The starting design was a 73-residue minibinder that lay against its target, a bacterial Hpt domain-containing protein, through its second and third helices.

Target sequence: MLNDQQGTQIMAPIFSDFLDEPGMPKIINMFLDEIPKRIAALELFFNEDNKDEFCKMIHQLKGAGGGYGFPMITRMASGIEKKFRVPKKEWKHEVQKNLEDFISTLHRIHAGKDISEDT

Starting design: MLKGVSPEKLEKVEKIMKEAKRNLKEAKASPEKPKEIRKVAIKLALSLYKVLKDEPNAIFNIEYLFSQVFADL

Computed backbone of the complex, before any changes:
Amino acid sequence: MLNDQQGTQIMAPIFSDFLDEPGMPKIINMFLDEIPKRIAALELFFNEDNKDEFCKMIHQLKGAGGGYGFPMITRMASGIEKKFRVPKKEWKHEVQKNLEDFISTLHRIHAGKDISEDT
Amino acid sequence: MLKGVSPEKLEKVEKIMKEAKRNLKEAKASPEKPKEIRKVAIKLALSLYKVLKDEPNAIFNIEYLFSQVFADL
């Protein structure tokens, strides 16, 4: 660990724009519960050079950003999608930094779960 | 493709999706675009959840349907 400033390195949670709407916290919580599984799947597909499944998951998360009120998910997923235009042999190198940033953002969104559980 | 959804629910989903796409097109043309897009997204989420929540593939199906509205514009 090169940095032990956990208080200043703890990423602030990211909250849905839709949390104040009746019915939406429960629906958003369903999405939040899946985030660790989505992160693991992205890492697996990346490590196994499975571009097809990786691309499918990125596309679904792009839409989920719109439906669950997380515009940062949509923006970052769109940025990754733009890099899929390269030949298959080059895709991992092209998306690696964006994927790291995306996973960090997904962790921040998952950290907001406690607030989304309010009725 | 939706997984394991009954024909009755498929018909309801089709109507919800057509309305959502129409409403999104109108929202994007509105002078209050951010607020109108928010209304479309919330209505879509609540409507799809109501129809699909008891299906075994609900989470996958709802995310797939969101992508058809918000990811493929």

The binder's second helix ran along the target from the loop at Asp17 to the helix bearing Met30. Its third helix covered target Glu34, Arg38 and the glycine-rich stretch from His59 to Tyr68. All structures and outcomes described here came from computational prediction, and none was measured experimentally.

The first candidate changed binder Phe70 to Trp and Ala71 to Pro. Phe70 had rested on target Gly66 and Gly67, while Ala71 had touched target His59 and Lys62, hydrogen bonding to the latter through its backbone. The pair was predicted to destabilize the complex severely. Trp70 added a hydrogen bond to the target's Gly63 backbone, but Pro71 only grazed Lys62. Proline may have distorted the helix end, although the mutations were not tested separately.

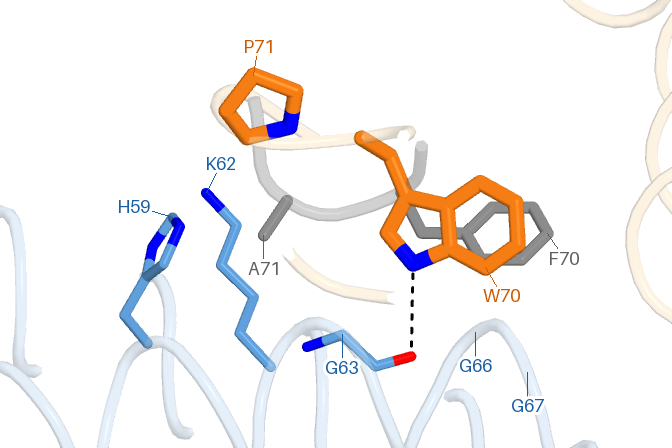
Phe70 to Trp and Ala71 to Pro near target His59, Lys62, Gly63, Gly66 and Gly67, with old side chains gray, new ones orange and target residues blue. Throughout, dashed lines are the polar contacts of just the one model drawn; a bond that most other predictions lack is treated as absent in the text.

The next candidate combined Phe66 to Met with Asp72 to His. Binder Phe66 had covered target Gly63, Ala64, Gly67 and Tyr68, and Asp72 had hydrogen bonded to target His59. Predicted binding was impaired. Met66 reached only Gly67, and His72 hardly met His59. A flexible chain probably covered this shallow surface less well than a ring, though either mutation could have contributed.

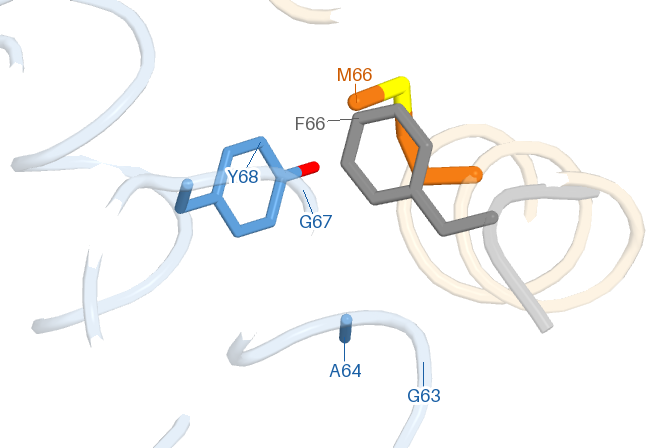
Phe66 to Met beside target Gly63, Ala64, Gly67 and Tyr68.

Binder Phe66 was then mutated alone to Glu, placing a charge on that same patch. This was predicted to destabilize the complex. Glu66 hydrogen bonded to target Tyr68 but left the glycines and Ala64, and binder Phe70 lost its own glycine contacts. The polar bond apparently could not replace the nonpolar packing.

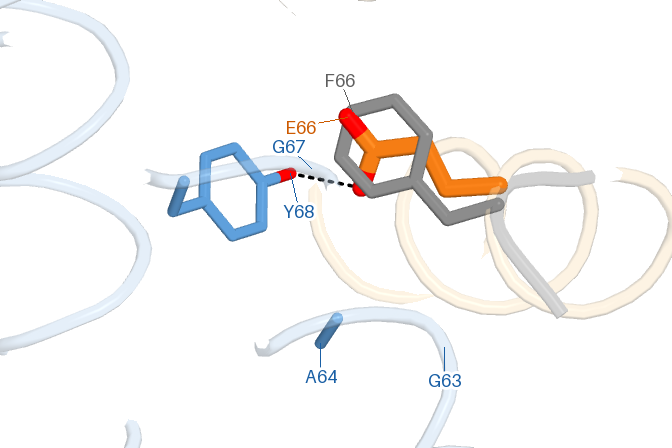
Phe66 to Glu with target Gly63, Ala64, Gly67 and Tyr68.

Phe66 to Leu was paired with Arg38 to Gln. Binder Arg38 had formed salt bridges with target Asp20 and Glu21, hydrogen bonded to the Asp17 backbone and leaned on Phe18. The candidate was predicted to impair binding. Gln38 kept only Phe18, and Leu66 only target Gly67 and Tyr68, so both lost charge pairing and reduced coverage were plausible causes.

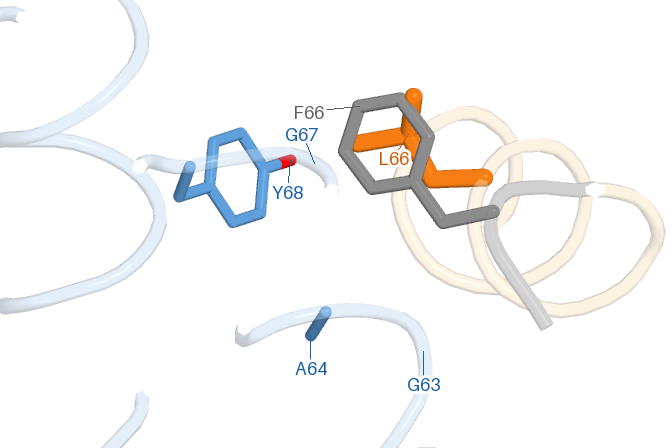
Phe66 to Leu against target Gly63, Ala64, Gly67 and Tyr68.

Binder Ile42, nestled among target Phe18, Glu21 and Met24, was changed to Met. The modelled complex was destabilized. Met42 no longer reached Met24, and binder Arg38 lost its salt bridge to Glu21. The compact, branched isoleucine seemed to fit this site better and to support its neighbor's pairing.

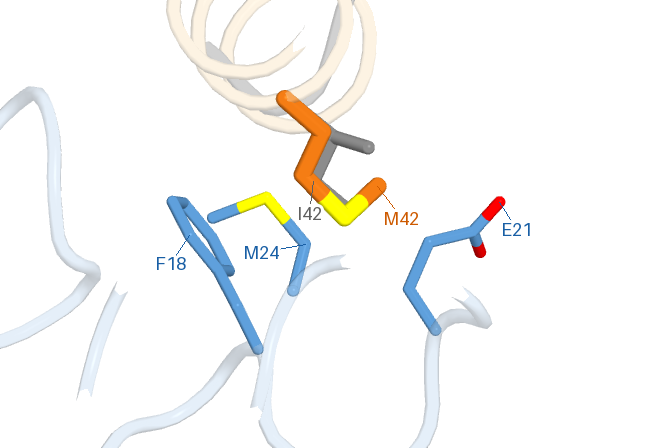
Ile42 to Met among target Phe18, Glu21 and Met24.

Another candidate changed the same Ile42 to Asn, together with Asp72 to Glu at the binder's hydrogen bond to target His59. The prediction was a large destabilization, with no reliable binding arrangement from which to read contacts. A polar amide would plausibly suit Phe18 and Met24 poorly, but this pair alone could not establish the cause.

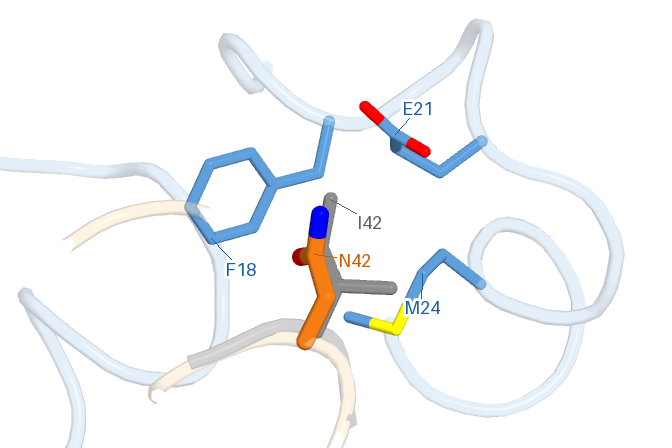
The Ile42 to Asn site, with target Phe18, Glu21 and Met24.

Asp72 to Glu was next tested by itself, lengthening the side chain that met target His59. Predicted binding was essentially unchanged, and the starting design remained the working design. Glu72 made no lasting target contact, suggesting that the hydrogen bond was dispensable and that Asn42 had been the main liability in the preceding pair.

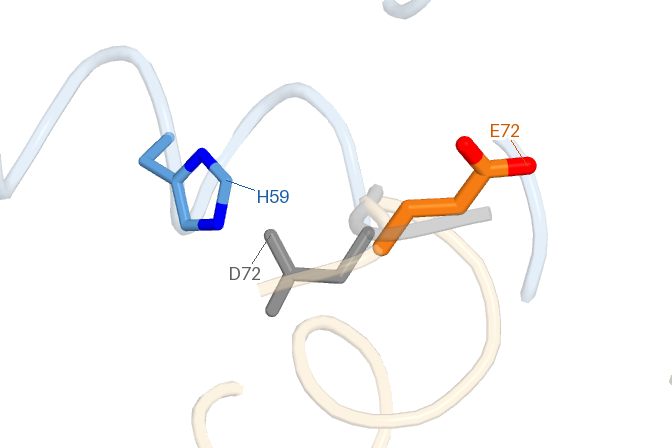
Asp72 to Glu near target His59.

Leu46 to Lys and Phe60 to Asp were introduced together. Binder Leu46 had lain against target Gly23 and Met24, whereas Phe60 had only brushed target Gln60. The pair was predicted to improve binding and became the working design. Lys46 formed a salt bridge with target Glu21, hydrogen bonded to the Pro22 backbone and touched Met24 and Ile27. Asp60 paired with the target's Arg38. Both complemented nearby charges, but their separate contributions were unresolved.

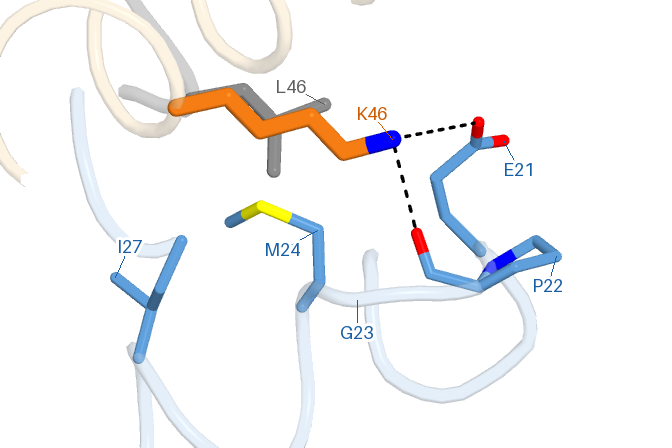
Leu46 to Lys with target Glu21, Pro22, Gly23, Met24 and Ile27.

On this background, binder Arg38 was changed to Asp and Asp60 to His. The former had engaged target Asp17, Phe18, Asp20 and Glu21, and the latter target Arg38. Destabilization of the complex was predicted. Asp38 retained only Phe18, His60 found no steady partner, and binder Lys46 lost its salt bridge. Broken charge pairs, and an acid facing an acidic loop, were the likely reasons.

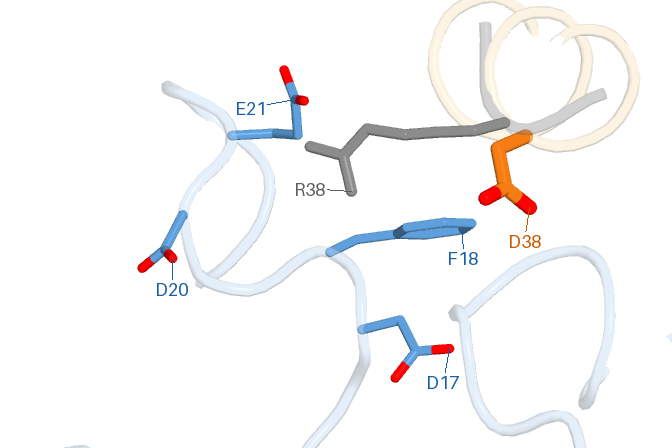
Arg38 to Asp beside target Asp17, Phe18, Asp20 and Glu21.

The following candidate carried Ala41 to Lys, at a contact with target Phe18, and Lys46 to Gln, at the salt bridge to target Glu21. Predicted stability stayed about level, and neither mutation was kept. Gln46 preserved the Pro22 hydrogen bond and nonpolar contacts, while Lys41 touched target Phe18 and Gly66. The lost salt bridge was either minor or offset, perhaps by a new one between binder Asp72 and target Lys62.

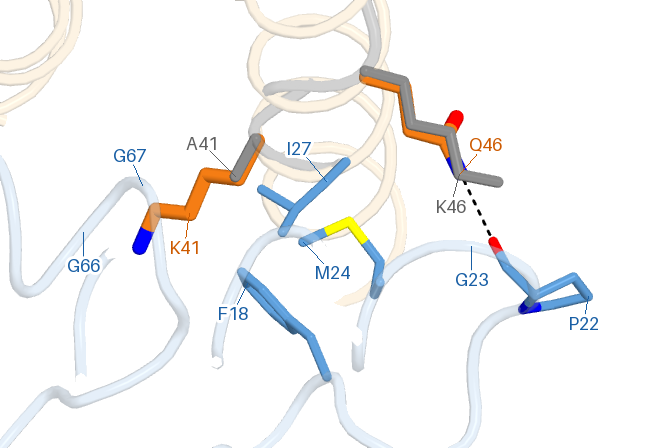
Lys46 to Gln and Ala41 to Lys near target Phe18, Pro22, Met24, Ile27 and Gly66.

Ile42 to Leu was combined with Phe66 to Met. In the working design, Ile42 touched target Phe18, Glu21 and Met24, and Phe66 touched Ala64, Gly67 and Tyr68. Binding was predicted to be strongly impaired. Leu42 kept the same partners, whereas Met66 again reached only Gly67. The visible loss lay around position 66, but a subtler cost from leucine's shape could not be excluded.

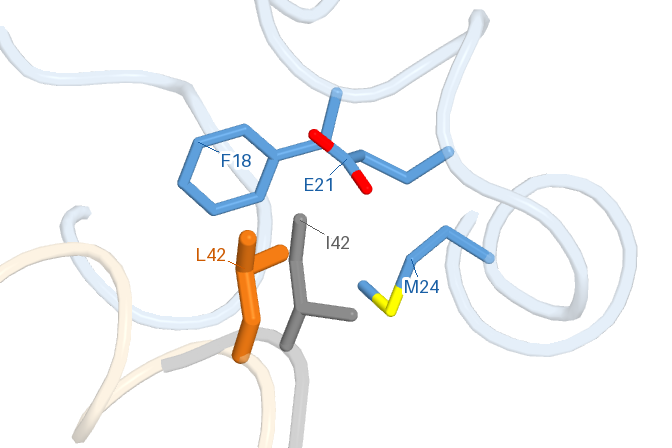
Ile42 to Leu among target Phe18, Glu21 and Met24.

Lys46 to Arg and Phe66 to Tyr then altered the binder's contacts with the target's Glu21 and Tyr68 regions, respectively. These mutations were predicted to destabilize the complex greatly. Arg46 kept only the Pro22 hydrogen bond, while Tyr66 retained the ring's contacts and added target Gly63. Arginine's broader tip may have fitted poorly, though the blame could not be divided from this candidate alone.

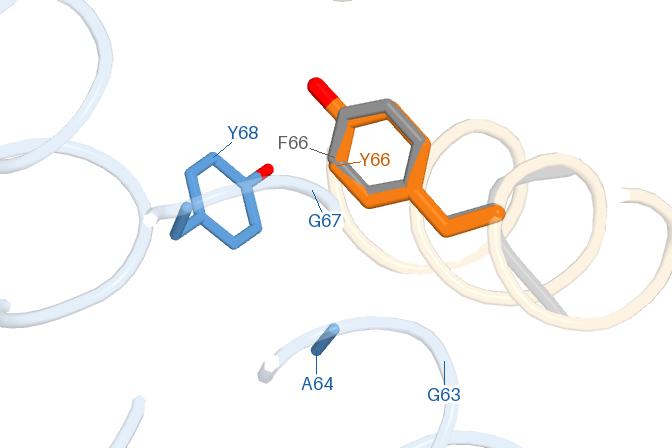
Phe66 to Tyr over target Gly63, Ala64, Gly67 and Tyr68.

Binder Ile62, which scarcely reached target Tyr68, was changed to Phe, along with Asp72 to Asn, then only loosely touching target His59. The model predicted impaired binding. Phe62 met target Met30 and Asn72 hydrogen bonded to His59, while binder Lys46 slipped from Ile27. The gains did not explain the result; the rigid ring may have shifted neighboring packing.

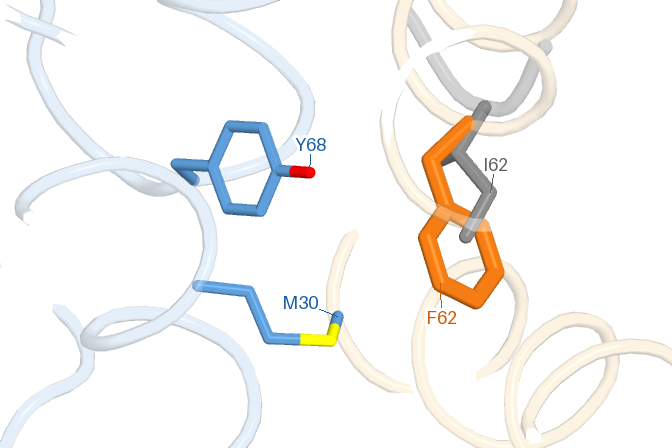
Ile62 to Phe near target Met30 and Tyr68.

Phe66 to Tyr was also examined alone, adding a hydroxyl to the ring over target Ala64, Gly67 and Tyr68. It was predicted to destabilize the complex, though less than when paired with Arg46, which implied an additional cost from arginine. Tyr66 again kept these partners and added Gly63, so the contacts offered no explanation. Burying the hydroxyl may have been unfavorable.

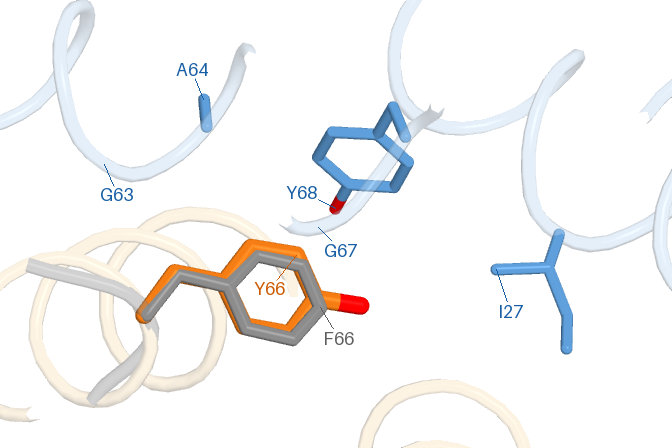
Phe66 to Tyr with target Ile27, Gly63, Ala64, Gly67 and Tyr68.

Binder Glu63, which formed a salt bridge with target Arg38, was shortened to Asp. This mutation was predicted to stabilize the complex and joined Lys46 and Asp60 in the working design. Asp63 kept the salt bridge, touched target Gln60 and hydrogen bonded to Tyr68. The shorter side chain probably held its charge in a better position.

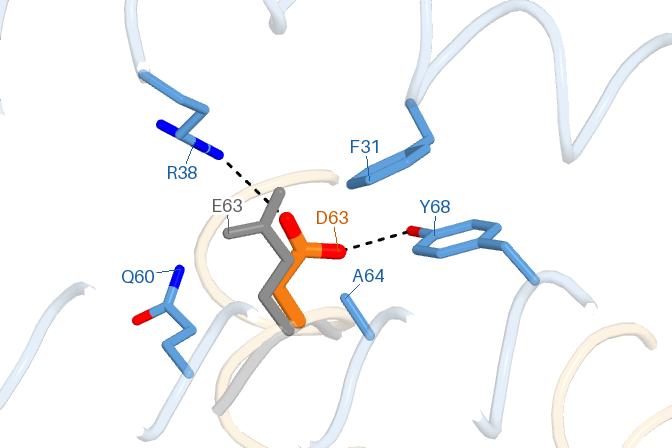
Glu63 to Asp among target Phe31, Arg38, Gln60, Ala64 and Tyr68.

Ile59 to Gly was paired with Ile62 to Met. Binder Ile59 had rested on target Met30 and Glu34, while Ile62 had only skimmed Met30 and Tyr68. Predicted binding improved, and both mutations were retained. Gly59 made little contact, but Met62 settled against Met30 and Tyr68. Removing bulk may have made room for the flexible methionine, though neither mutation was isolated. The gain came even though binder Asp63 lost its Gln60 and Tyr68 contacts and Asp60 approached the like-charged target Glu34.

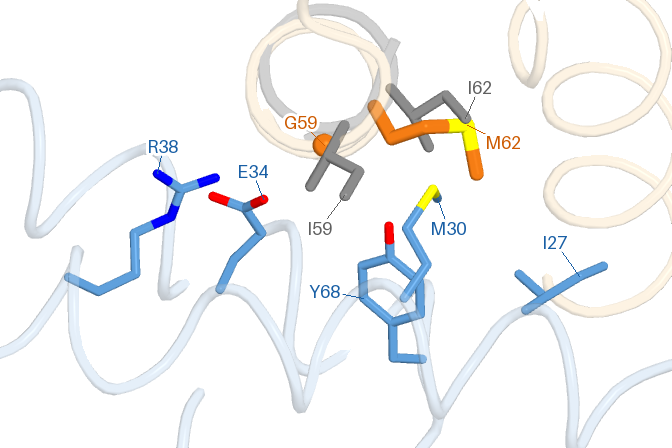
Ile59 to Gly and Ile62 to Met near target Ile27, Met30, Glu34, Arg38 and Tyr68.

This candidate was the best overall, carrying Lys46, Gly59, Asp60, Met62 and Asp63. It had a confidently modelled interface and was predicted to bind far better than the starting design.

Final design: MLKGVSPEKLEKVEKIMKEAKRNLKEAKASPEKPKEIRKVAIKLAKSLYKVLKDEPNAGDNMDYLFSQVFADL

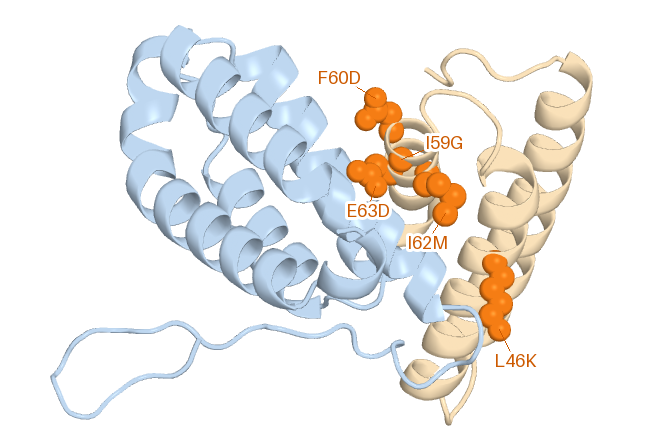
The final complex, with the target pale blue, the binder pale orange and side chains differing from the start as orange spheres.

Overall, the predictions favored nonpolar packing flanked by complementary charges. Binder Phe66 suited the flat patch at target Gly63, Ala64, Gly67 and Tyr68, with Phe70 and Ala71 extending the contact toward His59. Binder Ile42 suited target Phe18 and Met24, and Met62, accompanied by Gly59, suited Met30 and Tyr68. Binder Ala45 and Tyr49 also lined the interface but were never varied.

The target's acidic loop favored binder Arg38 and a slender, polar-tipped residue at 46, either Lys or, alongside Lys41, Gln. Target Lys37 and Arg38 were best met by short acids at binder positions 60 and 63, while position 72 tolerated losing its hydrogen bond. The predictions argued against replacing Phe66, even with Tyr, and against Met or Asn at 42. Less certainly, because they appeared only in pairs, they disfavored removing the positive charge at 38, Leu42, Arg46, Phe62, and Trp70 with Pro71.